The starting design was a nanobody of 125 residues directed against a NADAR family protein from a Bdellovibrionales bacterium. All structures and binding effects described here were predictions, obtained by evaluating computer-built interfaces rather than by measurement. Residues are numbered sequentially along each chain, not by an antibody scheme.

Target sequence: MKFKGKRLFLVSLLCISTLVEAKGYPDHWWKVVDQKEAKWWEVLPQKAQPGEVVLSKRNELGLLSNFAATPFVLDGKRYASLEGFWQMMLYPESSNDQRINKKVQWKYTREQVAHMVAFEAKKAGDLAYNNMKILGINYVTYQGKKIIYKTSEKGDHYKLILRATLAKLEQNPKVQAVLMQTKGLRLVPDHVQPLDAPPSWKYHKIYMEIRDKDLLKQTL

Starting nanobody: QVQLQESGGGLVQAGGSLRLSCAASGRTSRLYAAGWFRKAPGKEREFVAAINLRTGSTYYADSVKGRFAFSRDNAKNTVYLQMNSLKPEDTAVYYCVASRLADSEDVFESEDAYWGQGTQVTVSS

Structure prediction before any mutation:
């Protein structure tokens, strides 16, 4: 409709309206995945609504998953992934820790979990949740401080996860570059999250906040 | 806070069919995955099928693929396992499971999973 001398595209118009800025996003971010190859829990790239991108583990957007092997240092200690960082906080921190109790067995040490990635770290977390349920404990620890987690507010646990996410981005330039390439898009998880999920579980929103508020430029 | 009740088990001849039902009660709006497991005498409990309750995507163990079909009725908070072409080796107690998570293949092994009491399926030769 902006074409002089063209007759076919009247269409419609409709359409039309104001042009939305087209971004030079990689086409493969929306590449259709064969349903036979999909995991049953997966939200596939082609399910993205207009203005969205799914943070699929099938491409570089998977670097924005907690599972990714994206090592970072926080407060003088090295972690292999955000998942390992998250899950190690469930494990006893010192010899006087209340979670050291004859009712339960701890398969891993906190240090071992800190160096895990992906499904290994998640499995370690599942074992820890079982122990915490038996013990009736609803806190994690970081640097000796008890932190209530799974809260609906952006409290101490959320702030810690945000700080760790910033460290991951600052120390992994490839991940930072991927995040900034998504500017203009709404990030969507590659799995369905509970509606009442704590803010700390909503990693896609944490990344959008960091990207859109320039938090990397404001820290350090 | 979630209770699961299986039904539809019974005795059937090889080649026959059964439909298992699993009705959920309690705080069911927070369930995101359902599955079926089975336990035969002298064997470990094994995975049979899973469904994503939000997307409807299904997954089957190789031993049942093409013979079993997982479905749901969200209005009734009920999931179904249609079992066709049954074999004697399908004989087991079948357990319904549901989870508050649908983010990995291990969601039924976590604290967010709820298990039914099981229903017996016996396939005679």
């Amino acid at each position: 409709m902006k074409f002089k001398g063209k007759r076919l595209f009247l269409v419609s118009l409709l359409c039309i309206s104001t042009l939305v800025e087209a971004k030079g996003y990689p086409d493969h971010w929306w590449k259709v995945v064969d349903q036979k190859e999909a995991k049953w829990w997966e939200v596939l790239p082609q399910k993205a609504q207009p203005g969205e991108v799914v943070l699929s583990k099938r491409n570089e957007l998977g670097l924005l998953s907690n599972f990714a092997a994206t090592p970072f240092v926080l407060d003088g200690k090295r972690y292999a992934s955000l998942e390992g960082f998250w899950q190690m906080m469930l494990y006893p921190e010192s010899s006087n820790d209340q979670r050291i109790n004859k009712k339960v067995q701890w398969k891993y040490t906190r240090e071992q979990v800190a160096h895990m990635v992906a499904f290994e770290a998640k499995k370690a977390g599942d074992l820890a949740y079982n122990n915490m349920k038996i013990l009736g404990i609803n806190y994690v620890t970081y640097q000796g401080k008890k932190i209530i987690y799974k809260t609906s507010e952006k409290g101490d646990h959320y702030k810690l996860i945000l700080r760790a996410t910033l460290a991951k981005l600052e120390q992994n330039p490839k991940v930072q570059a991927v995040l900034m390439q998504t500017k203009g898009l709404r990030l969507v998880p590659d799995h369905v999250q509970p509606l009442d999920a704590p803010p700390s579980w909503k990693y896609h929103k944490i990344y959008m906040e960091i990207r859109d508020k320039d938090l990397l430029k404001q820290t350090l | 806070q979630v209770q699961l009740q299986e039904s539809g088990g019974g005795l059937v001849q090889a080649g026959g069919s059964l439909r298992l039902s699993c009705a959920a009660s309690g705080r069911t709006s927070r369930l995101y995955a359902a599955g079926w497991f089975r336990k035969a005498p002298g064997k470990e409990r094994e995975f049979v099928a899973a469904i994503n309750l939000r997307t409807g995507s299904t997954y089957y163990a190789d031993s049942v693929k093409g013979r079993f079909a997982f479905s749901r009725d969200n209005a009734k908070n009920t999931v179904y396992l249609q079992m066709n072409s049954l074999k004697p080796e399908d004989t087991a107690v079948y357990y319904c499971v549901a989870s508050r998570l649908a983010d990995s293949e291990d969601v039924f092994e976590s604290e967010d999973a709820y298990w039914g009491q099981g229903t017996q399926v016996t396939v005679s030769s």

The nanobody lay across two target loops and the neighboring helices. On one loop, target W40 was surrounded by binder A33 from CDR1, A50, N52, S57 and Y59 from CDR2, and V107 and F108 from CDR3. The other loop, running from H191 to D196, met binder Y32, R54, L101 and D103, and its D196 formed salt bridges with binder R30 and R100. CDR3 also reached target F119, K122, K123, Y129 and K150. Each mutant was built from, and compared with, the best design up to that point, called the parent.

The swap Y32H, in CDR1, was predicted to weaken binding. The tyrosine had rested against target V192, Q193 and P194 and hydrogen-bonded to the backbone of L195. Histidine is shorter and more polar and might not have reproduced that fit, but the mutant could not be placed reliably on the target, so its contacts were unknown. The parent was kept.

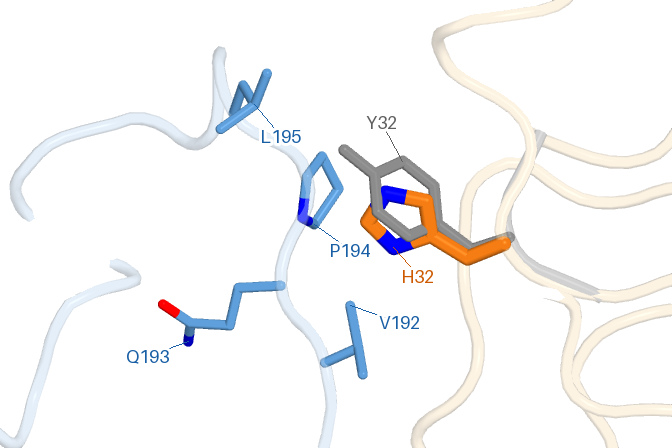
Y32H beside target V192, Q193, P194 and L195, with the old side chain in gray, the new one in orange and target residues in blue. The close-ups each come from a single predicted structure, whose polar contacts are dashed; the discussion ignores those that don't recur across predictions.

The mutant N52Y/S57R/R100K ranked lower than the parent and was discarded. Binder N52 and S57 had flanked target W40, while R100 had paired with target D196. Lysine preserved the positive charge, whereas tyrosine and arginine added considerable bulk to CDR2. Crowding around W40 was therefore a plausible cause, although no dependable binding mode emerged to confirm it.

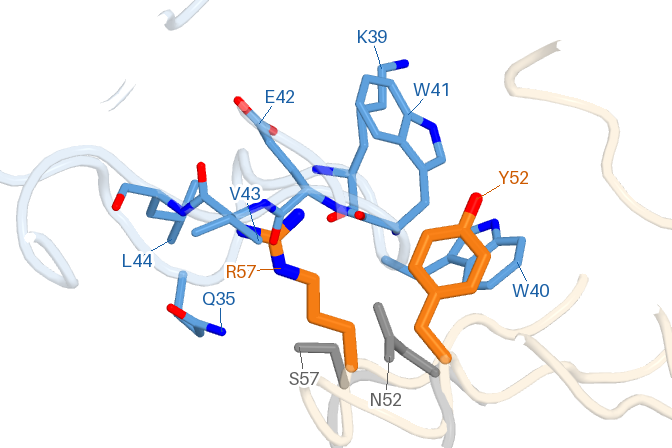
S57R and N52Y near target Q35 and K39 through L44, with the mutant laid onto the parent's pose.

With S29Y, in CDR1, predicted affinity rose sharply. The serine had made no consistent contact, and the tyrosine only grazed target D196. More changed in CDR3, where binder R100 gained contact with target P194, L101 with Q193, and A102 with W41. Meanwhile, binder R30 lost its salt bridge and Y32 its hydrogen bond. The new ring's own contact hardly explained the gain, which may have come from a reseating of the binder loops. This mutant became the parent.

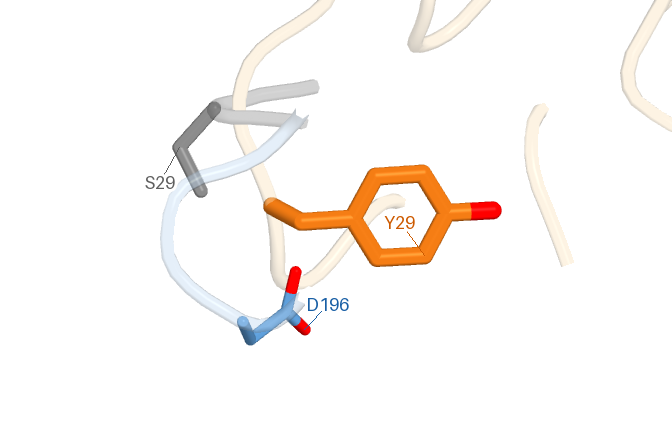
S29Y and target D196, with the previous binder laid onto the new pose.

Three CDR3 swaps, A102W/S104F/E111W, made the nanobody much less likely to bind, by the model. Binder A102 had nestled against target W41 and V192, sharing a backbone hydrogen bond with the latter. Binder S104 had touched target F119 and K122, and E111 had lain against Y129 while pairing with K150. Large aromatic rings may have overfilled these sites, and the swap at 111 also removed a complementary charge. The mutant's position on the target was uncertain, and it was set aside.

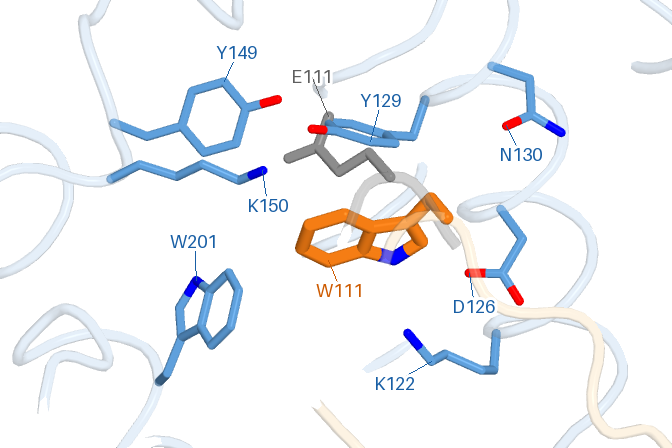
E111W among target K122, D126, Y129, N130, Y149, K150 and W201.

Y32L/L101T/D112L was predicted to destabilize the complex severely. In CDR1, leucine kept the tyrosine's contacts with target V192 through P194. In CDR3, threonine lost the hold that L101 had on target Q193, P194 and W201, and L112 merely brushed W201, where the aspartate had brushed both it and K150. Binder R30 regained its salt bridge, but R100 lost P194, and A102 lost W41 and its backbone bond to V192. This loosening of CDR3 probably contributed, though it could not be traced to one swap. The parent remained.

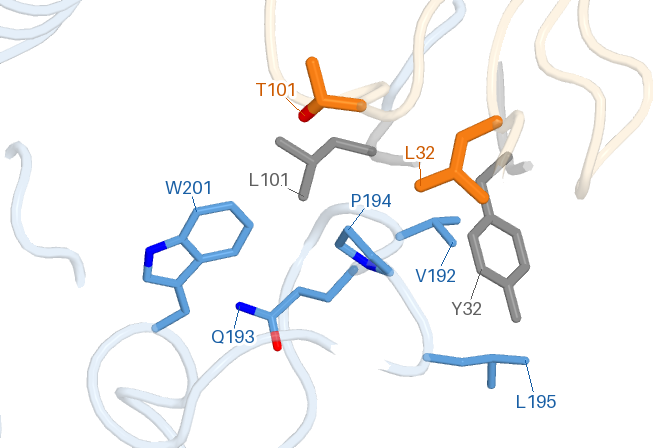
Y32L and L101T beside target V192 through L195 and W201.

Predicted affinity fell steeply for Y29N/Y32L/A50S, which was not carried forward. Asparagine gave up the light touch of binder Y29 on target D196, while L32 still met target V192 through P194 and S50 still met W40. Binder R30 again recovered its salt bridge, but R100 and L101 both lost P194, and L101 lost Q193 as well. Removing Y29 may have undone the seating it had encouraged, although the other swaps could have shared the blame.

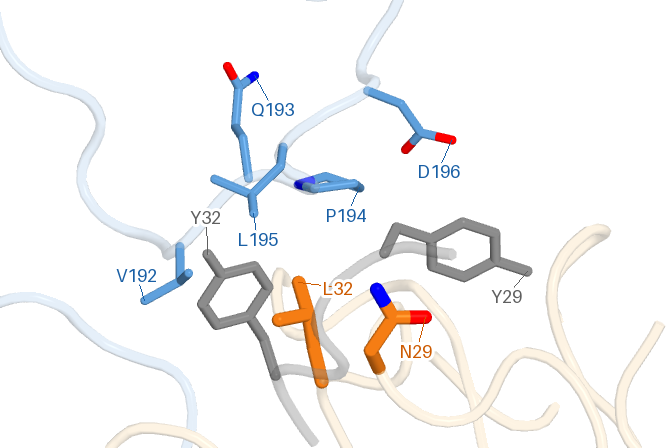
Y32L and Y29N along target V192 through D196.

The mutant Y32F/Y59F/S104R ranked far lower, leaving the parent in place. Each phenylalanine removed a hydroxyl, one from the binder ring against target V192 through P194 and one from the ring against W40. Arginine put a long, positive side chain where serine had touched target F119 and K122. Repulsion from that lysine was possible, but the model found no trustworthy arrangement of the complex from which to judge.

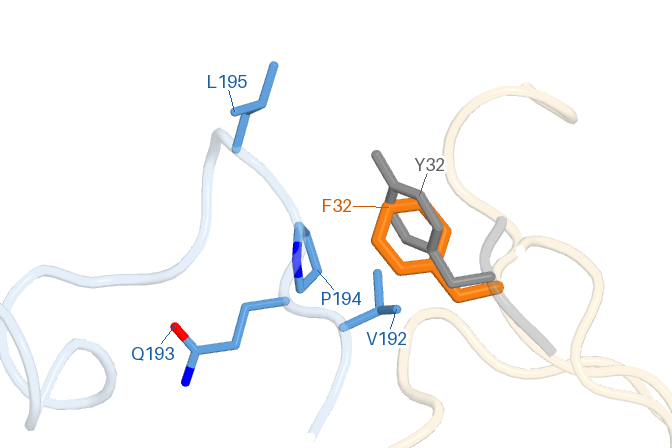
Y32F beside target V192, Q193, P194 and L195.

Y32A/R100K/L101A was predicted to strengthen binding, and it became the parent. Of the tyrosine's partners, binder A32 kept only target V192, and of the leucine's, A101 kept only P194. K100 preserved both the contact with P194 and the salt bridge to D196. Elsewhere, binder Y29 settled against target L195 and R30 paired with D196 again. Trimming both large side chains may have let the target loop sit more comfortably, but no swap was tested alone. The result did show that lysine could serve at 100, despite its presence in an earlier, lower-ranked mutant.

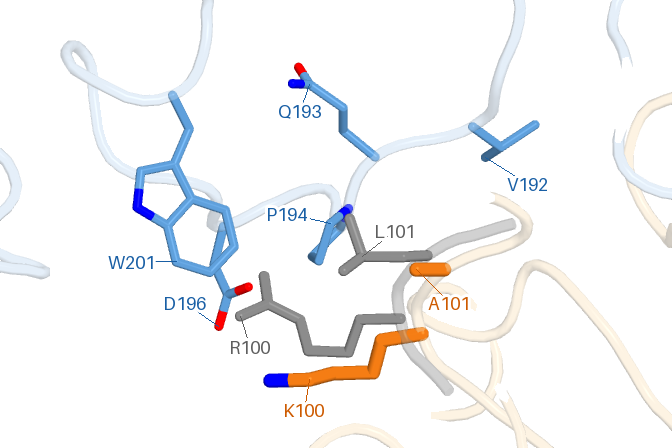
R100K and L101A near target V192, Q193, P194, D196 and W201.

The CDR3 swap A101D left predicted affinity essentially unchanged. Aspartate kept the alanine's contact with target P194 and added Q193. Farther along, binder E109 and E111 gained hydrogen bonds involving backbone atoms with target N130, while E111 lost its salt bridge to K150. The gains and losses apparently balanced, and the parent kept its alanine.

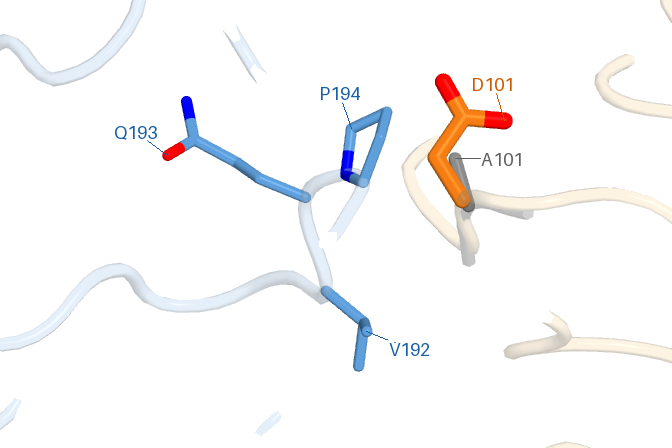
A101D beside target V192, Q193 and P194.

F108I, also in CDR3, was predicted to weaken binding greatly. The phenylalanine had lain against target W40, whereas isoleucine made no lasting contact. Binder A102 and S104 picked up contacts with W40, but E105 lost a hydrogen bond to target W41. Since both side chains are hydrophobic, the loss suggested that the reach and flat face of the ring mattered. F108 was retained.

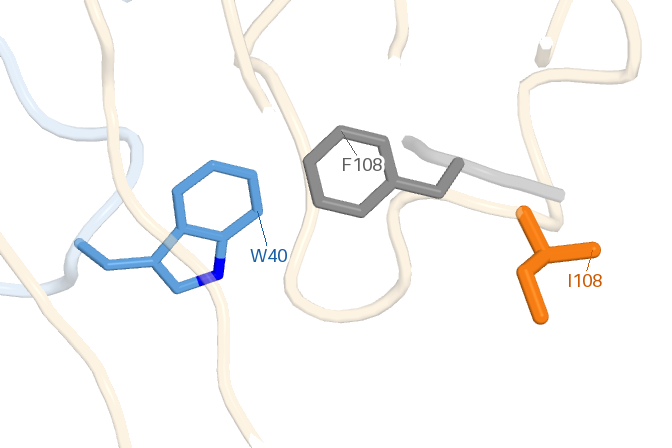
F108I and target W40.

The mutant R30L/Y59W/S110T ranked higher and replaced the parent. In CDR1, leucine exchanged the salt bridge to target D196 for a glancing contact with L195, which binder Y29 no longer touched. In CDR2, tryptophan kept the contact with target W40 and offered it a broader ring. In CDR3, T110 skimmed target D126 and N130, where serine had had no regular partner. Binder E111 lost its pairing with K150, but D112 came to lie against target Y129, hydrogen-bonding to it and forming a salt bridge with K133. Either the larger ring or this new grip on the helix could have supplied the gain.

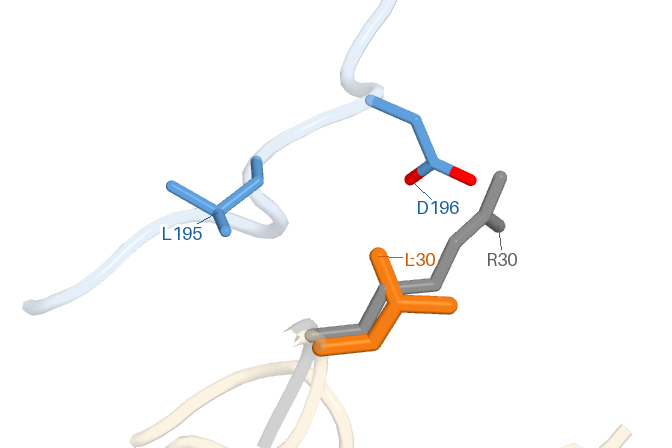
R30L near target L195 and D196.

D106N/F108Y/T110L, all in CDR3, was predicted to destabilize the complex markedly. Asparagine lost the faint contact of binder D106 with target K123. Tyrosine, unlike F108, did not stay against target W40, and L110 met W40 instead of D126 and N130. Binder A102 also reached W40, while E105 lost its hydrogen bond to that residue and D112 its salt bridge to K133. CDR3 seemed to have rearranged, and as with isoleucine, lost contact at 108 accompanied a large predicted decline. The parent was unchanged.

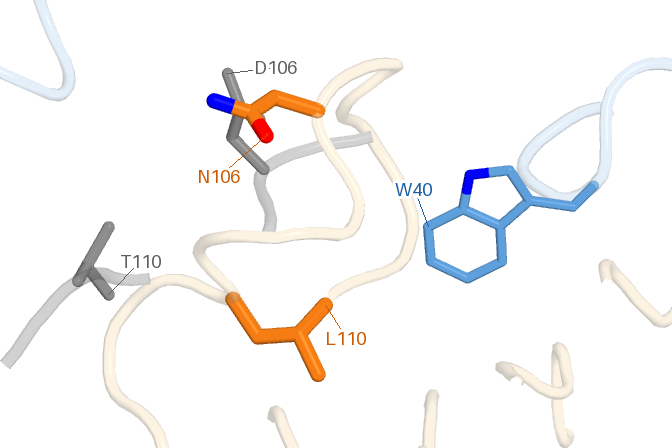
T110L and D106N with target W40, the previous binder laid onto the new pose.

By the model, N52D/A101D/D112E was far less likely to bind, and it was dropped. Binder N52 had rested on target W40 and hydrogen-bonded to the backbone of W40 and W41, and aspartate lacks its amide donor. Glutamate lengthened the side chain that had engaged target Y129 and K133. A101D, beside target P194, had been neutral in an earlier parent, so the other swaps were the likelier causes. No reliable model of the complex was available to separate them.

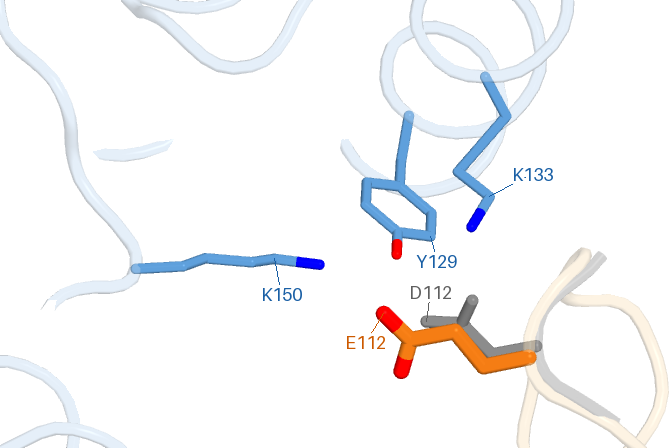
D112E near target Y129, K133 and K150, with the mutant laid onto the parent's pose.

For L30K/A32P/T58A, predicted affinity fell substantially, and the parent stood. Lysine lost the slight contact of binder L30 with target L195, P32 still met target V192, and A58 in CDR2 grazed W40 as the threonine had. These small differences did not account for the decline. Proline may have strained the CDR1 backbone, but it was not tested alone.

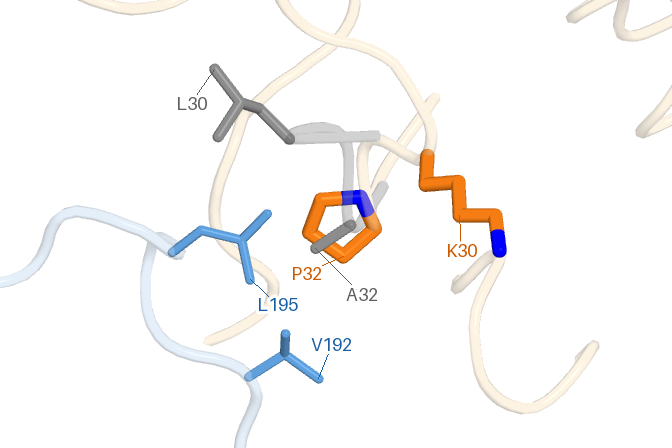
A32P and L30K near target V192 and L195.

The best design overall carried S29Y/R30L/Y32A/Y59W/R100K/L101A/S110T. It ranked far higher than the starting nanobody, and its interface was predicted with confidence.

Final nanobody: QVQLQESGGGLVQAGGSLRLSCAASGRTYLLAAAGWFRKAPGKEREFVAAINLRTGSTWYADSVKGRFAFSRDNAKNTVYLQMNSLKPEDTAVYYCVASKAADSEDVFETEDAYWGQGTQVTVSS

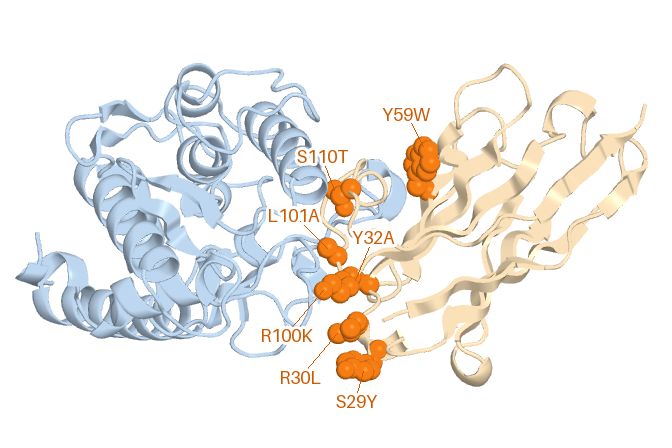
The final complex, with the target in pale blue, the binder in pale orange and side chains that differ from the start as orange spheres.

Against this target, the predictions favored a close enclosure of W40, with phenylalanine at binder position 108, an aromatic ring at 59, and compact residues at 33, 50, 57 and 107. Binder N52 and E105 supplied hydrogen bonds to the same loop, and E105 paired with target K39. Along target V192 through D196, the favored combination was alanine at binder 32, 101 and 102, a backbone bond from 102 to V192, and a positive side chain at 100 facing D196. Tyrosine at binder 29 helped greatly despite little direct contact, while the salt bridge from 30 was dispensable. On the helix, the best design used binder E111 and D112 to engage target Y129, N130 and K133.

The clearest swaps to avoid, each predicted to be harmful alone, were F108I and Y32H. Evidence from combined swaps argued more tentatively against bulky residues at binder 52, 57, 102 and 104, against proline at 32, and against disturbing the polar contacts of N52 and D112.